Reading an antibody interface on an HK97 gp10 family protein

The surface covered by this antibody Fv is mostly helical, mixing charged side chains with small nonpolar ones. It belongs to an HK97 gp10 family phage protein from Nitrospirillum amazonense. All structures and binding outcomes here come from prediction, not experiment.

Target: MSFDADIAKWVAKAKGNIDKAVREVAVEVATRVVERTPVDTGAARGNWRADARGFTVRPTGRLDPDGADTIAHITEAVGGMKAGDLIYITNSSAYILDLEHGSSKQAPSGMVSVTVQEFAAIAQQAAQKVAK

Starting design: VH: EVQLVESGGGLVQPGGSLRLSCAASGFTSTYGSTHWVRQAPGKGLEWVASIRPFIDLTYYADSVKGRFTISADTSKNTAYLQMNSLRAEDTAVYYCARPALGQYFAYWGQGTLVTVSS VL: DIQMTQSPSSLSASVGDRVTITCRASQSVSTRLAWYQQKPGKAPKLLIYSTSNLASGVPSRFSGSRSGTDFTLTISSLQPEDFATYYCQQLSYYPYTFGQGTKVEIK

This is the structural model for those sequences.
């Protein structure tokens, strides 16, 4: 998926708060992806992360069935990003593509593809919030 | 053993101010978002304000915009709602809530009553 | 702002009845809709998230469904502990509006 490229493209024409809009979009996208990730032990859900300037294939090691800790870590990771930065929202679980393709009844249409369909609306609201 | 506890409610005259607190305990992270929801006596639930502490974006219902300010102190795992220029229609039980399972309000406090009357 | 219109505002039912409550969004909210149960003097309790997923500990007699912008909460066989007020909430876009509530009363 090209979330990092899409985030960078939407840097809104908002006055002076574009950095905040980019962070909000990143967190909202990640929140929806985490929320849509099937849960058993919470390993897949917990293995979402956000990284700037690159990404890692190492697992997070989190078991996070309700997703709150994972979303909090991602929120912290994007808190310093600025407009124009690339951000990588990734999951290195061995079976993440199987889940994306509907191997679990909890996410029969996947997680990432559903969230991507909502991307323009997420970006528009963030842009409108910071525009004045 | 997750717990949210609101405090700071009370009786105040119109035009007055109050500051509500939402203290979180038992959460593994101090960076979670916090939401305020109010319920006037005998009425339904109304979303009031939300904050993502690390992103520094805040959202408000139109009915409170300009009068209420939500903030957070992540070192204390506590969110605040500063309520200024209070009106009679602000009389309500104020709940704080935190999400789980995504953005859904899974954790609620027991509420704190704010009464605005002469 | 997205308006969430619940119907009915109240209903009377007997134990064992099938109860349906509807919530209509004024525009698309995708599947990001929650249902809450609230008993007098208590905080709301999350029942259903993401349209149709039961929260932990919620009995299987509760179910949720969607047709476009119309959402339905169904209680297949009403139990004594189910007499309460039910609220929907959309969580797609700020403001995260609630429906006005549906009170389910004993007949």

Numbering runs sequentially along each chain, and VH and VL mark the antibody's residues. Each variant is built on and compared with the current lead, initially the starting design.

Q: Can I order VH T28I, Y31Q and L57E without worrying about losing binding?

A: No, predicted binding drops sharply. No reliable pose emerges. VH L57 rests against target K20 and E24, so glutamate there might be repelled by E24, though the other replacements also alter contacting residues.

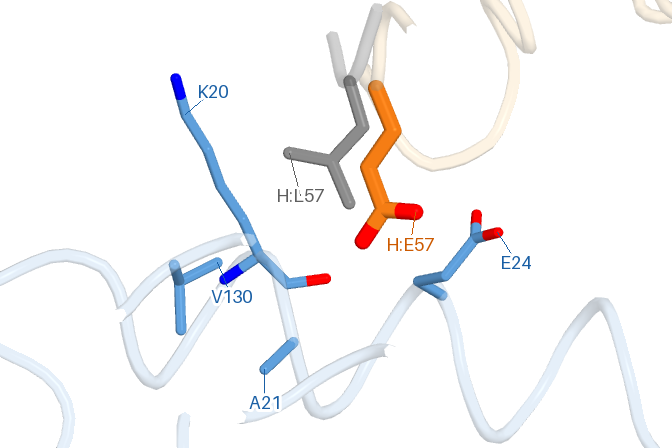
VH L57E overlaid on the lead's pose near target K20 and E24, with the old side chain gray, the new orange and target residues blue. These views use one predicted model apiece and draw its polar contacts as dashes; the text counts only contacts that most of the models share.

Q: Do VH R52Y, Y104N and Y107N strengthen binding?

A: No, modelled binding gets much weaker, and the pose is uncertain. The likely cost is polar pairing: VH R52 forms salt bridges with target E24 and E28, while the tyrosines hydrogen-bond to target E35 and D66.

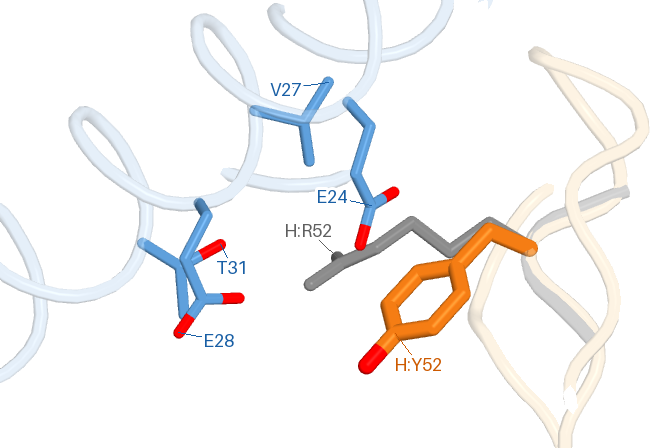
VH R52Y overlaid on the lead's pose near target E24, V27 and E28.

Q: Which way do VH T28S with VL R32N and Y94N shift affinity?

A: Steeply downward, the prediction says, with no dependable pose. Neutral asparagine cannot reproduce the salt bridges from VL R32 to target E28 and E35, which may contribute.

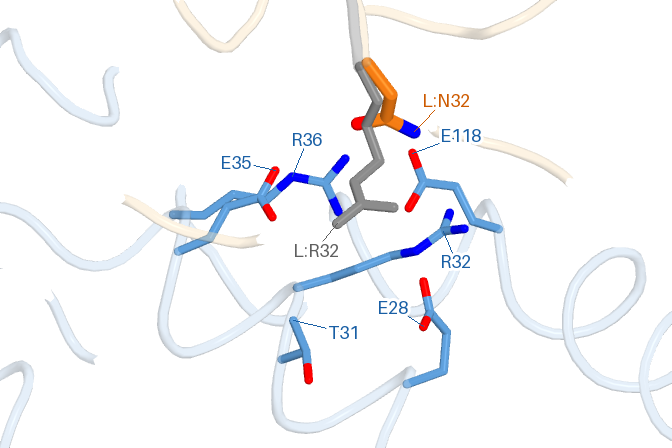
VL R32N overlaid on the lead's pose near target E28, R32 and E35.

Q: Is VH Y31S and L57F with VL A55Q affinity-enhancing, affinity-reducing or neutral?

A: Affinity-enhancing, as computed, and it becomes the current lead. VH F57 keeps leucine's contacts with target K20 and E24 and adds A21, A126, K129 and V130. A broad ring spanning two helices plausibly outweighs the packing lost at VH 31. VL Q55 makes no lasting contact.

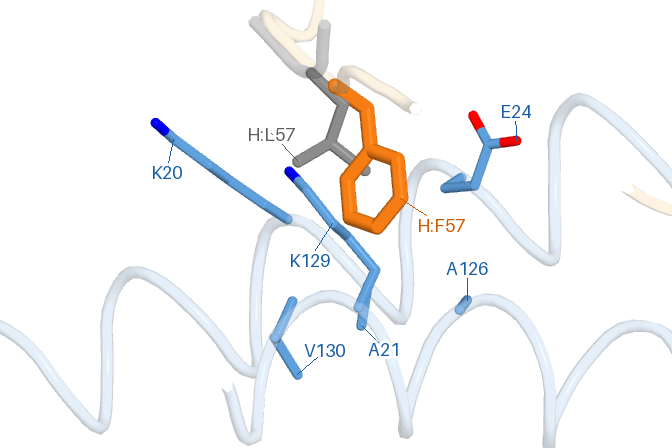
VH L57F among target K20, A21, E24, A126, K129 and V130.

Q: What verdict would you give VL R32K, Y93N and Y94V?

A: Very unfavourable; expected binding falls a long way, without a trustworthy pose. Lysine preserves the charge, but the rings lying against target A121 and Q125 are both removed, a possible cause.

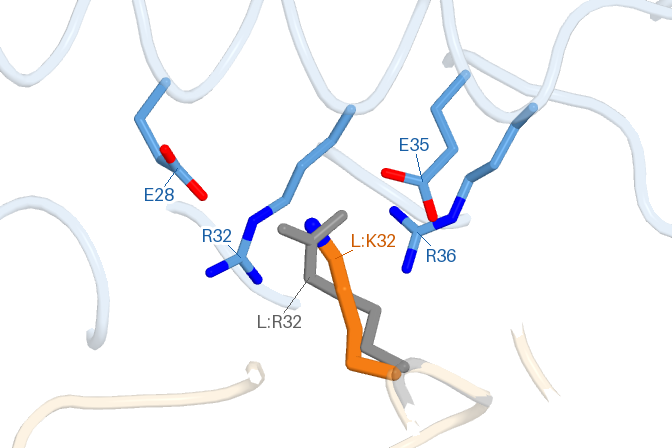
VL R32K overlaid on the lead's pose near target E28 and E35.

Q: Can I order VH I55M with VL L91D and Y94L without risking binding?

A: No, binding likely drops heavily. In the lead, VH I55 sits against target R23 and E24, VL L91 grazes target R32, and VL Y94 meets target Q125. The variant's placement is too uncertain to show which change matters.

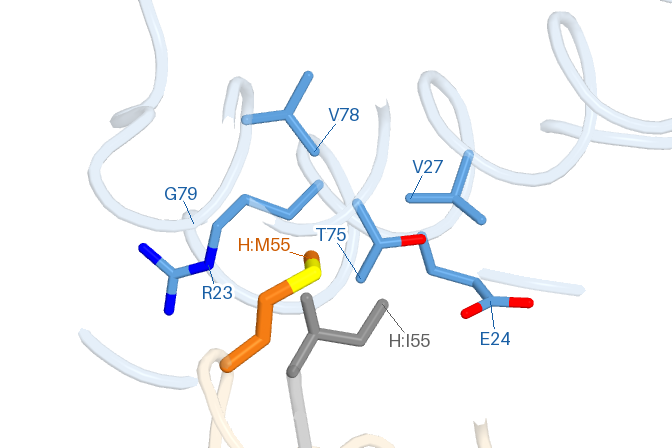
VH I55M near target R23, E24 and V27.

Q: Do VH R52H, T58E and Y59Q strengthen binding?

A: No, predicted binding gets far weaker. Histidine only brushes target E24, losing arginine's salt bridges to E24 and E28. Hydrogen bonds from VH 58 to target K129 and VH 59 to target E24 also vanish, suggesting that this polar network matters.

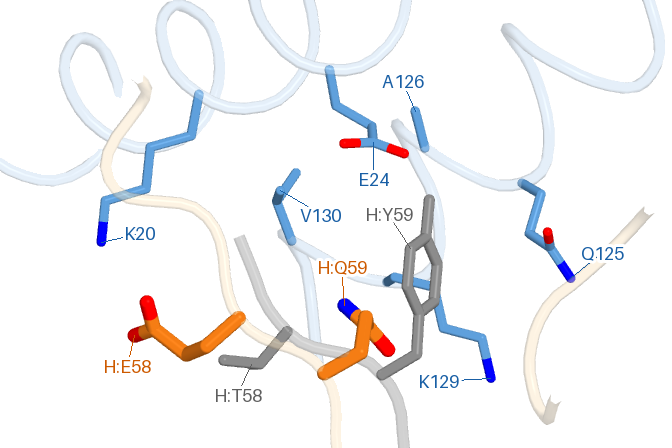
VH Y59Q and T58E near target K20, E24 and K129.

Q: In which direction do VH I55D and Q103R move affinity?

A: Downward; computed affinity falls greatly, and no pose is convincing. VH Q103 scarcely reaches target E28 in the lead. Aspartate at VH 55 would put negative charge beside target E24, perhaps trading packing for repulsion.

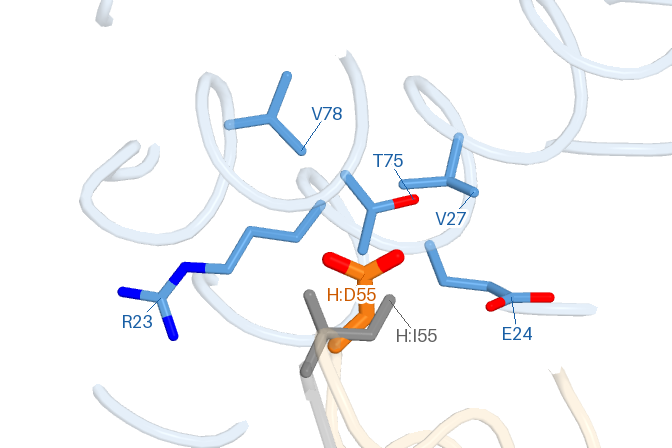
VH I55D overlaid on the lead's pose near target R23 and E24.

Q: How would you classify VL S92D with Y93R?

A: Neutral in the prediction, so the current lead stays. VL D92 adds a salt bridge to target R32 but approaches the negative target E118, while VL R93 gives up packing against target A121. Gains and costs may cancel.

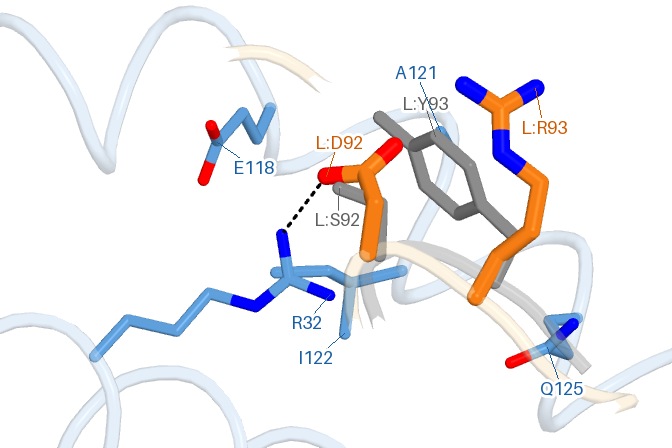
VL S92D and Y93R near target R32, E118, A121 and Q125.

Q: What is your verdict on VL S50D, L91R and Y94F?

A: Unfavourable; modelled binding goes down. VL D50 gains a salt bridge to target R36, VL 91 still only skims target R32, and VL F94 keeps its contacts with target Q125. VH Y104 loses its hydrogen bond to target E35, a possible but incomplete explanation.

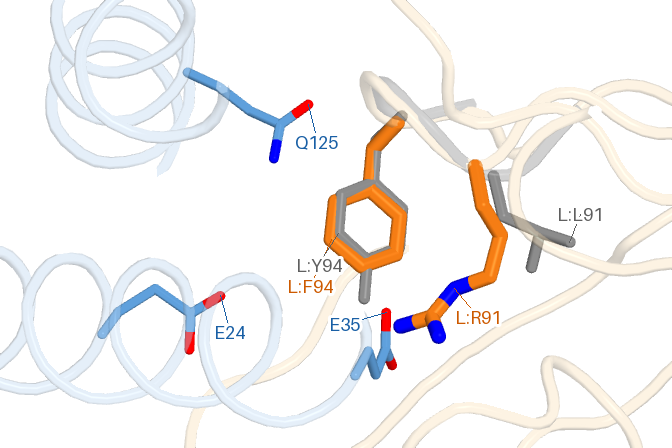
VL Y94F and L91R with target E24, E35 and Q125.

Q: Can I order VL S50T, S92G and Y94F and expect binding to hold?

A: No, binding likely drops. The replaced positions keep their contacts, including backbone hydrogen bonds to target R32 and Q125, so local contacts do not explain the decline.

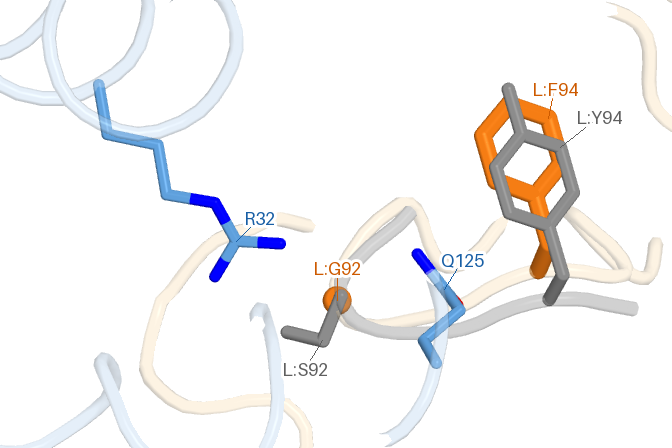
VL Y94F and S92G beside target R32 and Q125.

Q: Does VH L101P with VL Y93L strengthen binding?

A: Yes, predicted binding strengthens, and both replacements join the current lead. VL L93 lies against target A121 and Q125, where tyrosine covers only A121. VH P101 touches the target lightly, as leucine does, but may stiffen its loop. Either could be responsible.

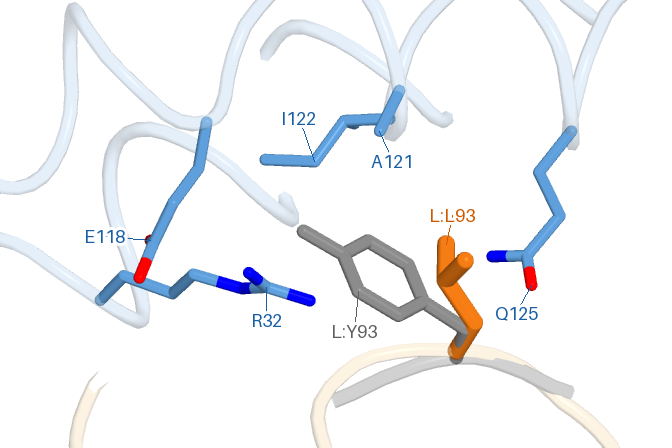
VL Y93L beside target A121 and Q125.

Q: Which way do VL S30L, R32D and Y49P shift affinity?

A: Downward; affinity likely drops. VL D32 pairs with target R32 and R36, but loses arginine's bridge to target E35 and sits near the negative E118. VL L30 cannot keep serine's hydrogen bond to target E118, and proline at VL 49 might disturb the framework.

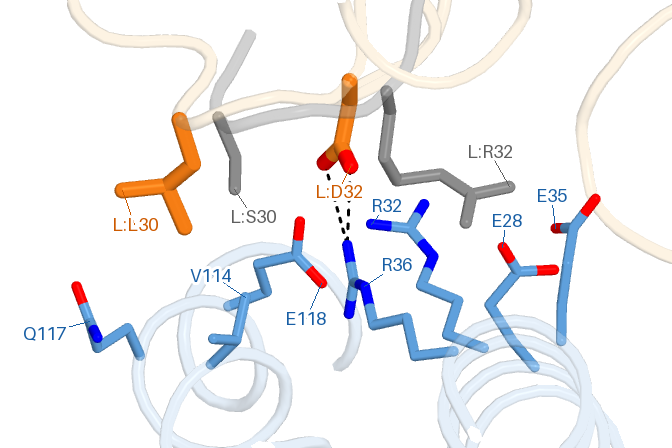
VL R32D and S30L near target R32, E35, R36 and E118.

Q: Is VH Y104R with VL L93N affinity-enhancing, affinity-reducing or neutral?

A: Affinity-reducing, by prediction. VH R104 exchanges packing against target E35 for salt bridges to E28 and E35, but lies near the positive target R32. VL N93 loosens contact with target A121 and Q125. The new bridges apparently fail to cover these costs.

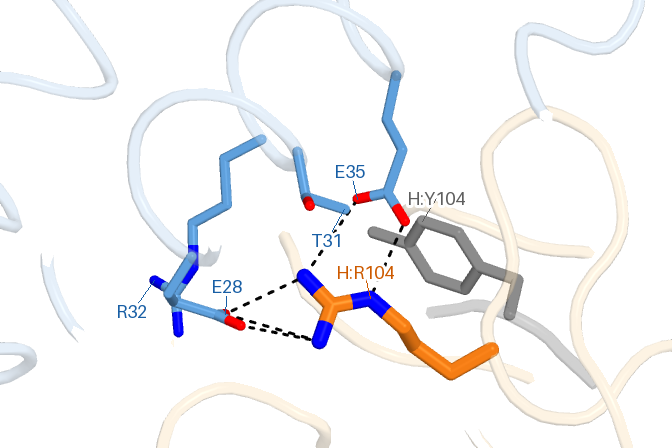
VH Y104R near target E28, R32 and E35.

Q: What verdict would you give VH G102K with VL Y49R and Y94T?

A: Unfavourable; computed binding goes down. Lysine replaces a lightly contacting glycine and brings positive charge near target R45, probably a penalty. VL R49 finds no stable partner, and VL T94 trades ring packing against target Q125 for another hydrogen bond.

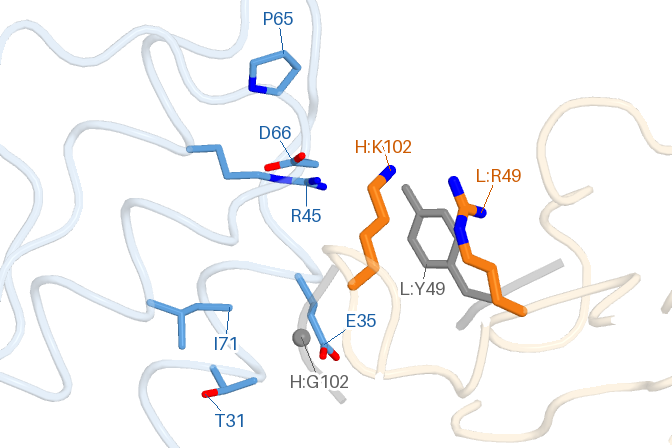
VH G102K and VL Y49R near target E35, R45 and D66.

Q: Can I order VH S29L and S31Y with VL S92N without worrying about binding?

A: Yes, binding is predicted to improve, and all three are kept. The restored VH Y31 covers target A72, T75 and E76 and hydrogen-bonds to the latter two, where serine hardly makes contact. VL N92 adds a side-chain hydrogen bond to target R32. Both plausibly help, while VH L29 has no persistent contact.

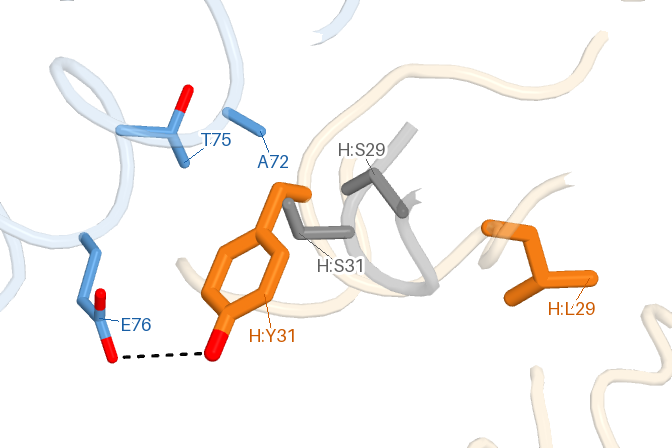
VH S31Y and S29L near target A72, T75 and E76.

This variant is the best overall, with far better predicted binding than the start. It carries VH S29L, L57F and L101P, plus VL A55Q, S92N and Y93L.

Final design: VH: EVQLVESGGGLVQPGGSLRLSCAASGFTLTYGSTHWVRQAPGKGLEWVASIRPFIDFTYYADSVKGRFTISADTSKNTAYLQMNSLRAEDTAVYYCARPAPGQYFAYWGQGTLVTVSS VL: DIQMTQSPSSLSASVGDRVTITCRASQSVSTRLAWYQQKPGKAPKLLIYSTSNLQSGVPSRFSGSRSGTDFTLTISSLQPEDFATYYCQQLNLYPYTFGQGTKVEIK

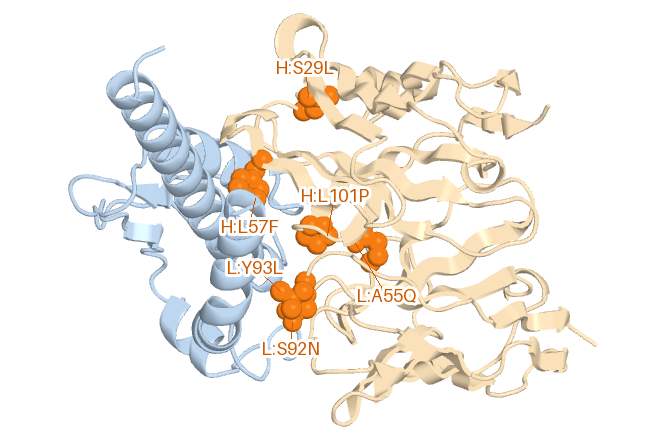
The final complex, with the target pale blue, the binder pale orange and side chains differing from the start as orange spheres.

What does this target want? Because replacements come in groups, preferences at single positions are inferences. The predictions favour an aromatic ring at VH 57 between two target helices, arginine at VH 52 facing target E24 and E28, and isoleucine at VH 55, with VH T58 and Y59 supplying hydrogen bonds. They also favour tyrosines at VH 31 and 104, and proline at VH 101. On VL, they favour arginine at 32 reaching target E35, a neutral hydrogen-bonding side chain at 92, leucine at 93 and tyrosine at 94.

The predictions discourage acids beside target E24, positive charge near target R45, and giving up packing for extra salt bridges. Opposite charges lie close together on this surface, so a side chain that attracts one residue can easily repel its neighbour.